Mutations at the interface between a nanobody and an Actinomycetes CoA-binding protein

The target was a CoA-binding protein from Actinomycetes, with the sequence: MIFSDPASVAVVGASDDPAKWGHWLARGALTGRDRRAVHLVNRGGGSVLSHPTVRSLSELAEAPELVVLAVPAAHVPAVVDEALAVGVRGFVGIPSGIDDRVIGRIREAGARLLGPNCLGVFDAATS

The starting binder was a nanobody, numbered sequentially along its chain: EVQLVESGGGLVQAGGSLRLSCVASGITDLSPPMAWYRQPPGNERDWVATIFFSDTAYADSVKGRFTVSRDNAKNTLYLQMNSLEPEDTATYYCWDQLRKIWGQGTLVTVSS

Computed backbone of the complex, before any changes:
Amino acid sequence: MIFSDPASVAVVGASDDPAKWGHWLARGALTGRDRRAVHLVNRGGGSVLSHPTVRSLSELAEAPELVVLAVPAAHVPAVVDEALAVGVRGFVGIPSGIDDRVIGRIREAGARLLGPNCLGVFDAATS
Amino acid sequence: EVQLVESGGGLVQAGGSLRLSCVASGITDLSPPMAWYRQPPGNERDWVATIFFSDTAYADSVKGRFTVSRDNAKNTLYLQMNSLEPEDTATYYCWDQLRKIWGQGTLVTVSS
């Protein structure tokens, strides 16, 4: 299942700042890197947790099975449009206030969006 | 409505221990990142520790002395503070990173 055992996951908004969600999601995702491909996305580039980042999802050779949206709600529409264009079908939305039209575009593409209750893939004990 | 209520603060001698509690109400899942911060008198609020599932991290100044943990059945976050020093004197706050909610704080005073 793409939400419980994806073959690949991308954390959009990965960060070294422990006050940010993207930090903790990146830590959790990286603990599972023996079991799945892990991509960290940061518009600023460079590395996060000593792991290379890409600046956008379009830089990836293949669409991740799961994309985690750890960015402010205002940035979600552009990230979702990019992700759908490369063929992403599963999203976890971290911020509140994601525009209903964006949710509609996800549904129309045959993709699914889950809320932040679905973070089990980032659990270090099980990933 | 989500509320965080800290307790367990007080006066303690240097070298002593305290355990702080943060009881969450209106939250059914504590798996998102939860953190402790502290604000020393006259200073800004500083990060102390975060827990996310079983993963934890600590500020350098408290590593080896403080342990963050949680009890999901009680919706409670804990901070075990050992080998306390006068510079640990601060108001300690619980932080819900998902909802961006602070608790009211609990004062810890460490006397020499």
């Amino acid at each position: 299942m793409i939400f419980s055992d994806p073959a690949s996951v991308a954390v959009v908004g990965a960060s070294d700042d422990p006050a940010k969600w993207g930090h903790w999601l990146a830590r959790g995702a990286l603990t599972g890197r023996d079991r799945r491909a892990v991509h960290l996305v940061n518009r600023g580039g460079g590395s996060v947790l000593s792991h290379p980042t890409v600046r956008s999802l379009s830089e990836l050779a293949e669409a991740p099975e799961l994309v985690v949206l750890a960015v402010p709600a205002a940035h979600v529409p552009a990230v979702v449009d990019e992700a759908l264009a490369v063929g992403v079908r599963g999203f976890v939305g971290i911020p509140s206030g994601i525009d209903d039209r964006v949710i509609g575009r996800i549904r129309e593409a045959g993709a699914r969006l889950l809320g932040p209750n679905c973070l089990g893939v980032f659990d270090a004990a099980t990933s | 409505e989500v509320q965080l209520v800290e307790s367990g603060g007080g006066l303690v001698q240097a070298g002593g221990s305290l355990r702080l509690s943060c009881v969450a109400s209106g939250i059914t899942d504590l798996s998102p990142p939860m953190a402790w911060y502290r604000q020393p008198p006259g200073n800004e609020r500083d990060w102390v520790a975060t827990i996310f599932f079983s993963d934890t991290a600590y500020a350098d100044s408290v590593k080896g002395r403080f342990t963050v943990s949680r009890d999901n059945a009680k919706n409670t976050l804990y901070l075990q503070m050992n080998s306390l020093e006068p510079e640990d004197t601060a108001t300690y706050y619980c932080w819900d990173q998902l909802r961006k909610i602070w608790g009211q704080g609990t004062l810890v005073t460490v006397s020499s």

All structures and binding effects described here were predicted by computation, and none was measured in the laboratory.

The first round tested P32V in the binder's CDR1, where the proline rested against target W21. By the model, the variant was about as likely to bind as the starting design, which remained the baseline. Valine also rested against W21, suggesting that either small nonpolar residue could supply this contact.

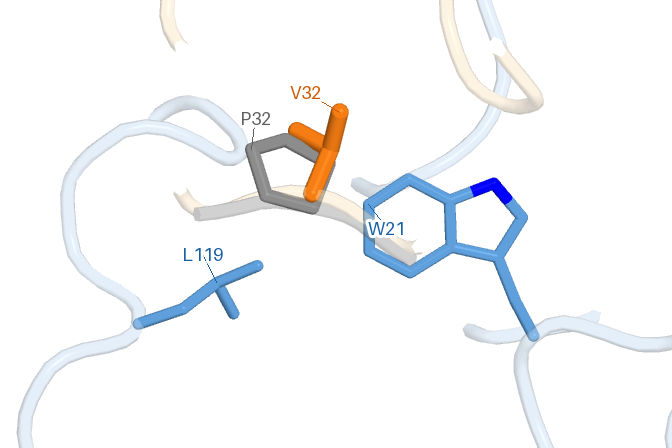
P32V near target W21 and L119, with the old side chain in gray, the new one in orange and the target's residues in blue. Only one of the repeated predictions is pictured each time, with dashes for its possible hydrogen bonds; only those that persist from model to model count as bonds in the text.

Round 2 introduced F53I in CDR2, replacing a ring that packed against target L119, F122 and D123. The model judged this variant less likely to bind, and it was dropped. It could not be placed reliably on the target, so its contacts were unknown. Isoleucine branches close to the backbone and may have fitted the site poorly despite being hydrophobic.

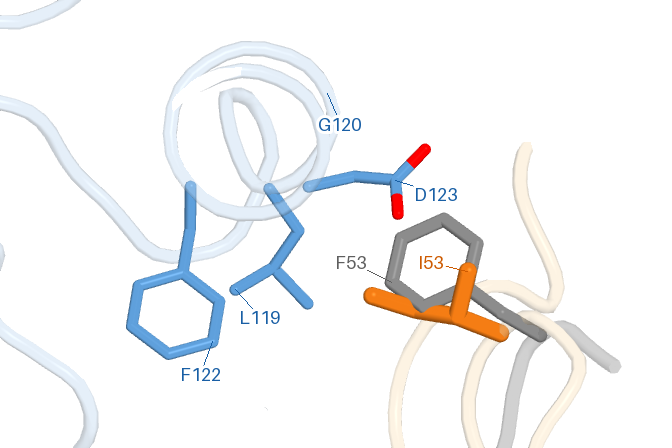
F53I with target L119, G120, F122 and D123.

In round 3, A57V enlarged a CDR2 alanine that lay against target W24. Predicted binding became less likely, and the baseline was unchanged. No dependable arrangement of the complex emerged, but one possibility was that the space beside the tryptophan could not accommodate valine's extra methyl groups.

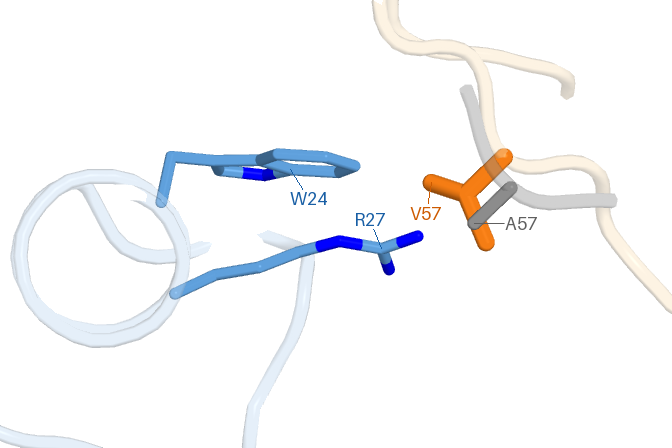
A57V beside target W24 and R27.

Round 4 changed the same alanine with A57G, removing the methyl group next to target W24. This design was more likely to bind, according to the model, and became the baseline. Glycine only grazed W24, so added packing did not explain the gain. Together with the valine result, this suggested that the position benefited from minimal bulk or a more flexible backbone.

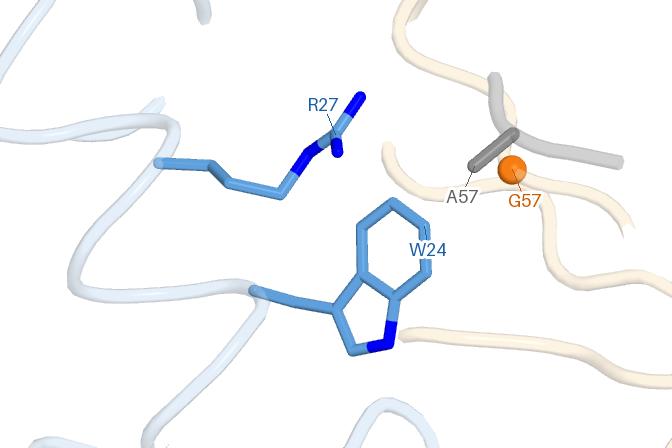
A57G beside target W24 and R27.

The mutation in round 5, F52L, replaced a CDR2 phenylalanine that packed against the target's helical residues W24, L25 and F122. The model rated binding far less likely, and phenylalanine was retained. The variant's position on the target was too uncertain to interpret. Leucine probably lacked the broad, flat surface needed to cover this largely aromatic patch.

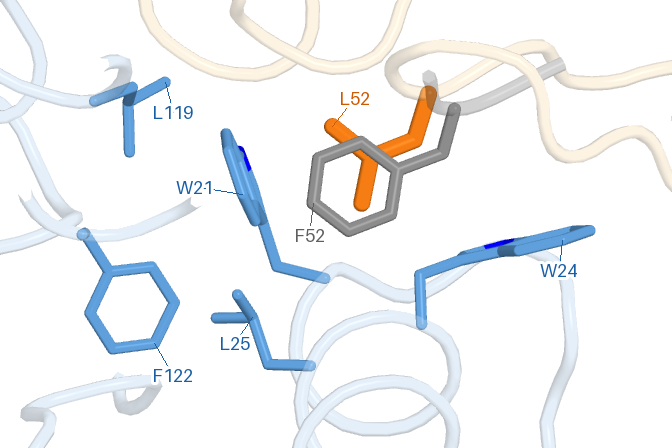
F52L among target W21, W24, L25, L119 and F122.

Round 6 combined P33F/F53L/Q97G. In the baseline, P33 in CDR1 touched target W21, and F53 in CDR2 touched target L119, F122 and D123. Q97 in CDR3 hydrogen-bonded to the backbone of target A19, and it both packed against target W21 and formed a backbone hydrogen bond with it. The combination was far more likely to bind in the model, and all three mutations were carried forward.

The new F33 extended across target A19, K20, W21 and W24, whereas L53 touched only target D123 and G97 kept only the backbone bond to W21. Elsewhere in the binder, framework W47 gained contact with target W24, S54 formed a hydrogen bond to target D123, and F52 gained target W21 while losing F122. A ring set against both tryptophans was a plausible source of the improvement, although this round could not separate the three mutations.

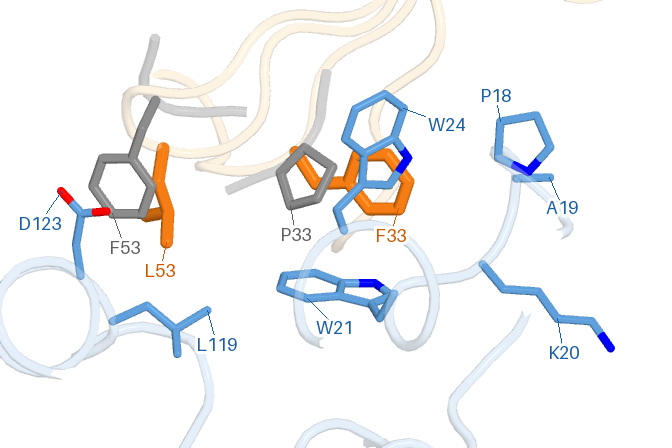
P33F and F53L with target P18, A19, K20, W21, W24, L119 and D123.

Round 7 tested P32L/L53K/L98N. Binder P32 had been in marginal contact with target W21, L53 had rested on target D123, and L98 in CDR3 had packed against W21. Binding was predicted to be far less likely, and the set was discarded. L32 reached target L119, N98 stayed against W21, and K53 formed a salt bridge with D123, but binder S54 lost its hydrogen bond to that aspartate. The new bridge may have been a poor exchange for that bond, or polar asparagine may have suited the tryptophan less well than leucine.

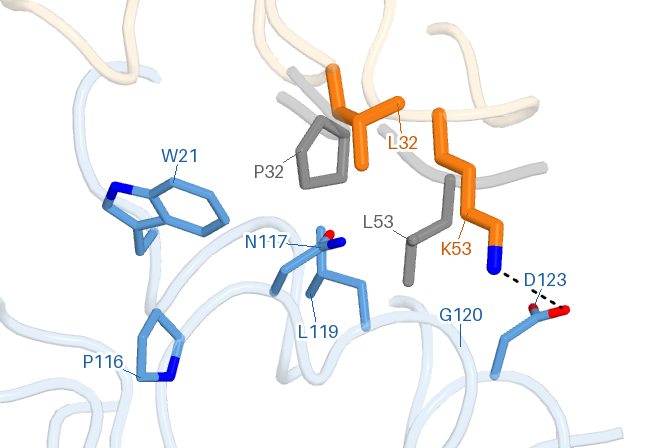
L53K and P32L with target residues including W21, L119 and D123.

In round 8, P32I/T50Y/G57Q altered the proline at the edge of target W21, a CDR2 threonine packed on target W24, and the glycine that brushed target W24 and R27. The model found the variant far less likely to bind than the baseline, which was kept. It gave no trustworthy binding geometry. Tyrosine and glutamine could both have crowded W24, but no single mutation could be held responsible.

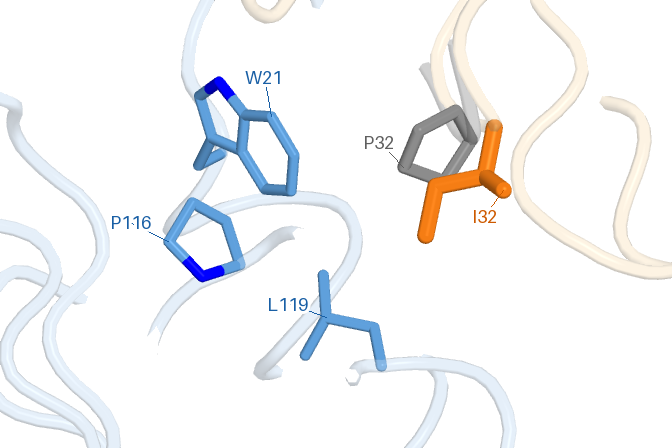
P32I near target W21, P116 and L119, with the variant superimposed on the baseline's pose.

Round 9 introduced L30R at a CDR1 position that had no consistent contact with the target. By the model, this variant was more likely to bind, and it became the baseline. Arginine made no consistent contact either, although binder P32 now packed against target W21 and binder S54 added a backbone hydrogen bond to target D123. The benefit was presumably indirect, perhaps arising from a shift in the loop or from replacing an exposed hydrophobic residue with a charged one.

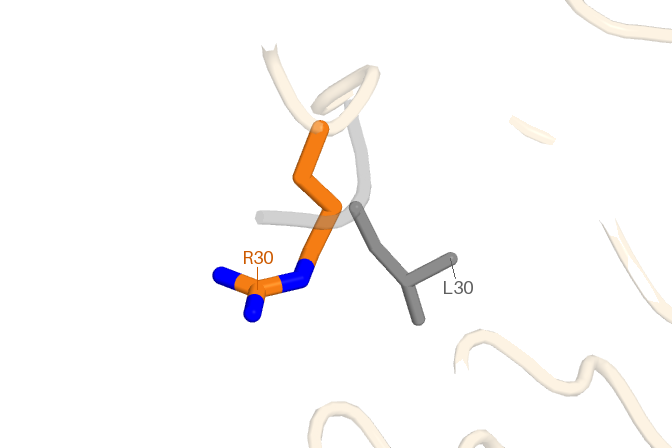
L30R, with no target residue close enough to be drawn.

Round 10 brought together F33D/T50W/G57I. The binder's F33 had covered target A19, K20, W21 and W24, while T50 packed on W24 and G57 lightly touched target W24 and R27. The modelled likelihood of binding fell sharply, and none of the mutations was kept. The complex could not be predicted with confidence. Replacing a ring with a charge and adding bulk around W24 were both plausible causes.

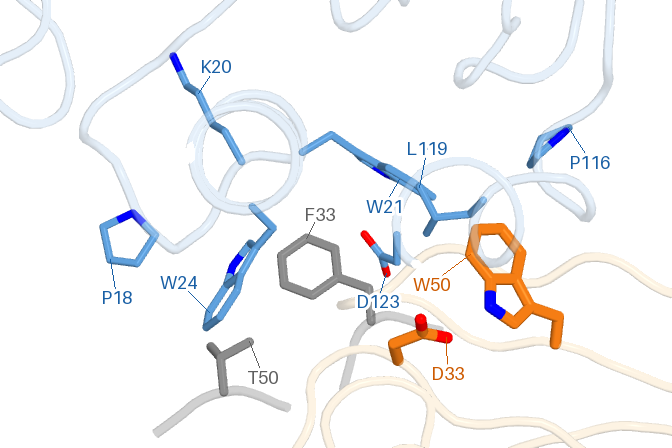
F33D and T50W with target residues including K20, W21 and W24.

In round 11, F33V alone replaced the ring that spanned target A19, K20, W21 and W24. The resulting design was far less likely to bind, by the model, and was set aside. Valine retained contact only with W21, while binder P32 gained one with target L119. Hydrophobicity alone appeared insufficient at position 33 without the reach of phenylalanine.

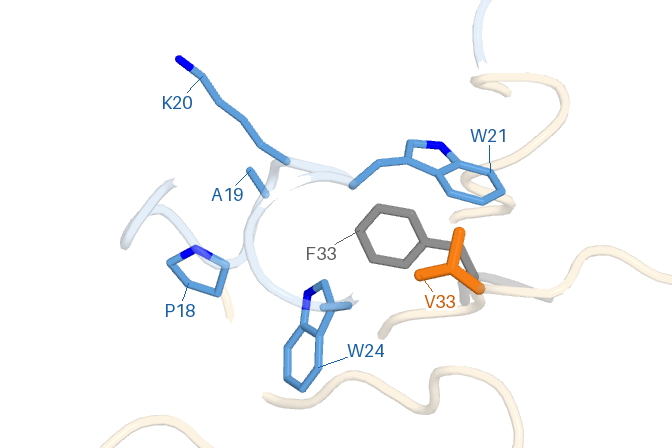
F33V with target P18, A19, K20, W21 and W24.

Round 12 tested F33E, exchanging the same ring, beside target K20 and the two tryptophans, for an acidic side chain. The model scored binding as far less likely, so F33 stayed. No reliable bound structure was obtained, leaving no evidence that glutamate paired with the lysine. Burying a carboxylate against the tryptophans would probably have been costly.

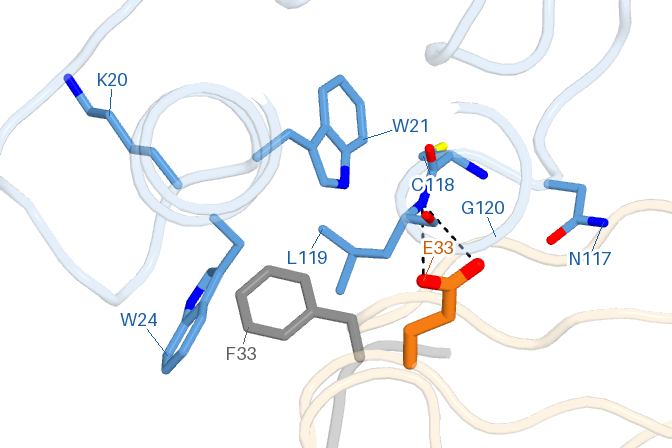
F33E with target residues including K20, W21, W24 and L119.

With F33G, round 13 removed the side chain that lay across target A19, K20, W21 and W24. This variant was also predicted to be far less likely to bind and was not adopted. Glycine scarcely reached W21, and binder P32 again picked up target L119. The three single substitutions together indicated that the large ring was important to this interface, supporting a role for P33F in the gain of round 6.

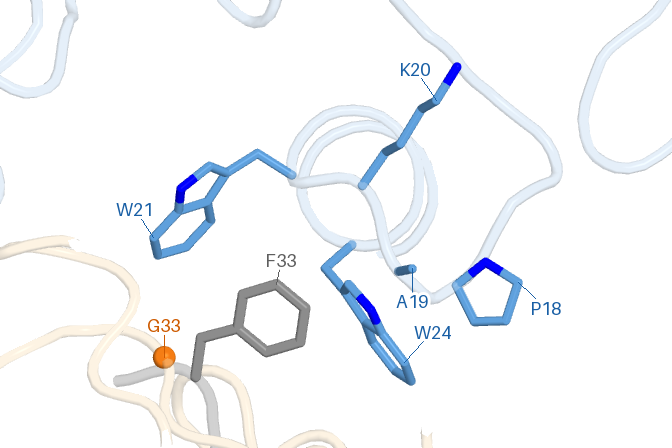
F33G with target P18, A19, K20, W21 and W24.

Round 14 introduced D55Y in CDR2, where aspartate formed a salt bridge with target R27 and packed against target W24 and A124. Binding became far less likely in the model, and the baseline stood. Tyrosine touched target G28, D123 and A124, but the salt bridge and the W24 contact were gone, as was the backbone hydrogen bond from binder S54 to D123. This site seemed to need a compact partner for the arginine more than additional aromatic surface.

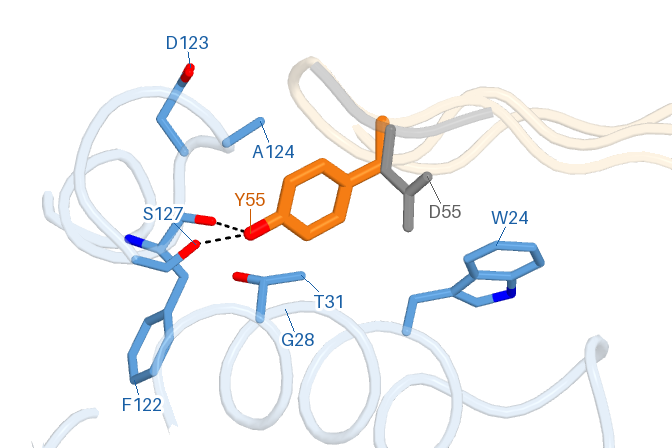
D55Y with target residues including W24, G28, D123 and A124.

Round 15 combined P32L/S54T/G57S. Binder P32 had packed on target W21, S54 had hydrogen-bonded to target D123 through its backbone and side chain while touching target A125, and G57 had skimmed target W24 and R27. The model considered the combination far less likely to bind, and it was rejected.

L32 preserved the W21 contact, but T54 hardly reached D123. S57 packed on W24 and hydrogen-bonded to R27, and the binder's framework Y37 bonded to the backbone of target A19. Meanwhile, binder D55 lost its W24 contact and its salt bridge with R27, and binder T56 lost its backbone bond to that arginine. The new interactions apparently did not compensate for disruption of the polar network along CDR2, though the share of each mutation was unresolved.

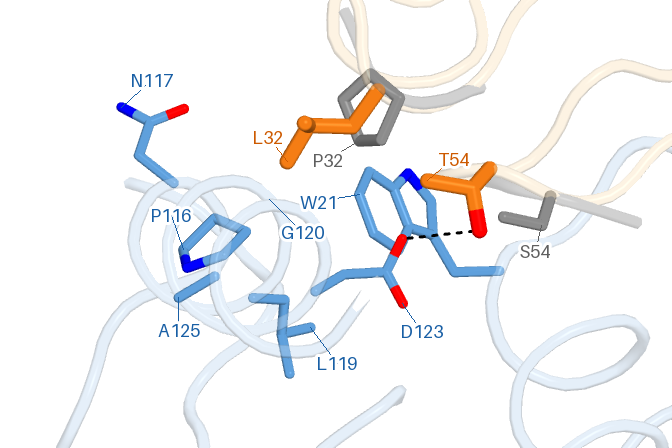
P32L and S54T with target residues including W21, L119, D123 and A125.

In round 16, G57N changed only the glycine at the fringe of target W24 and R27. The variant was less likely to bind, according to the model, and glycine was retained. Asparagine packed against both residues and hydrogen-bonded to R27, while binder Y37 bonded to the backbone of target A19 and binder L53 reached target F122. As in the preceding round, however, binder D55 and T56 lost their hold on R27. D55 also left W24 and lay near the like charge of target D123. A polar side chain at position 57 thus appeared to compete for the arginine, displacing more favorable interactions.

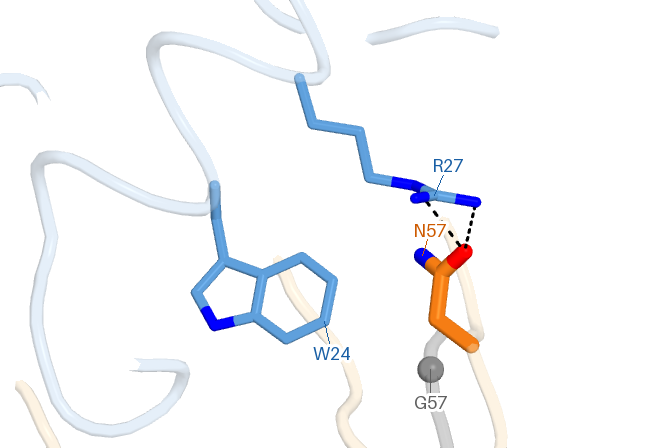
G57N beside target W24 and R27.

Round 17 tested S54D/G97H/L98R. The binder's S54 had hydrogen-bonded to target D123 and touched target A125, while G97 and L98 engaged target W21 through a backbone hydrogen bond and packing, respectively. By the model, this design was far less likely to bind, and the baseline was preserved. H97 touched target A19 but lost the bond to W21, and R98 stayed on W21 while hydrogen-bonding to target N117. D54 placed a negative charge beside D123 where the hydrogen bonds had been. That repulsion was a likely contributor, although the CDR3 mutations may also have mattered.

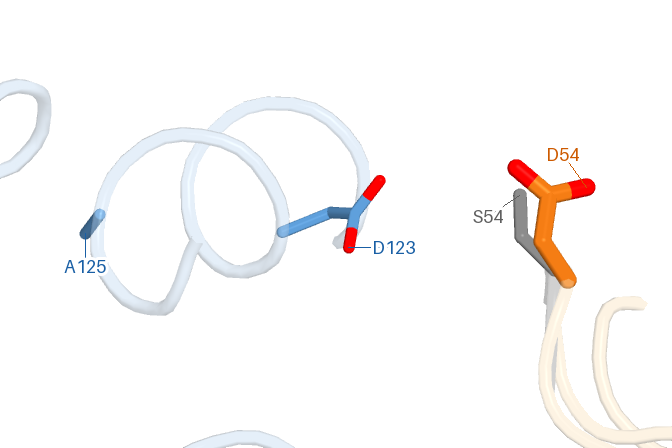
S54D with target D123 and A125.

The best design overall was the baseline established in round 9, which carried L30R/P33F/F53L/A57G/Q97G. The model found it far more likely to bind than the starting nanobody and predicted its interface with confidence.

Its sequence was: EVQLVESGGGLVQAGGSLRLSCVASGITDRSPFMAWYRQPPGNERDWVATIFLSDTGYADSVKGRFTVSRDNAKNTLYLQMNSLEPEDTATYYCWDGLRKIWGQGTLVTVSS

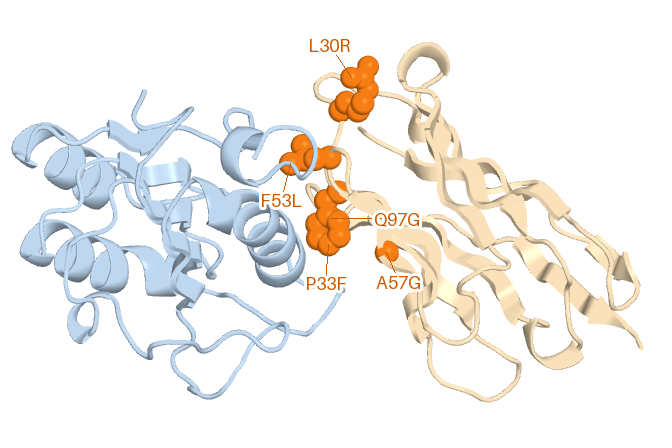
The final complex, with the target in pale blue, the binder in pale orange and the side chains that differ from the start as orange spheres.

Taken together, the predictions favored a binder that covered target W21 and W24 with aromatic side chains. Phenylalanine at binder positions 33 and 52 was central, and every replacement of either ring was strongly disfavored. Binder P32, W47, T50 and L98 supplied the surrounding packing, with valine tolerated at position 32 in the starting design, and G97 provided a backbone hydrogen bond to W21. G97 and L53 were accepted only as part of a combination, so their individual value remained unknown, while arginine at position 30 seemed to help indirectly.

Beside this aromatic patch, the predictions favored a precise polar arrangement in CDR2: serine at position 54 to hydrogen-bond with target D123, aspartate at 55 and the backbone of T56 to hold target R27, and glycine at 57, apparently to leave them room. They argued against smaller or acidic residues at 33, leucine at 52, isoleucine at 53, tyrosine at 55, added bulk at 57 and, less certainly, a negative charge facing D123. New hydrogen bonds or salt bridges brought no predicted advantage in variants that gave up the existing ones to R27 or D123.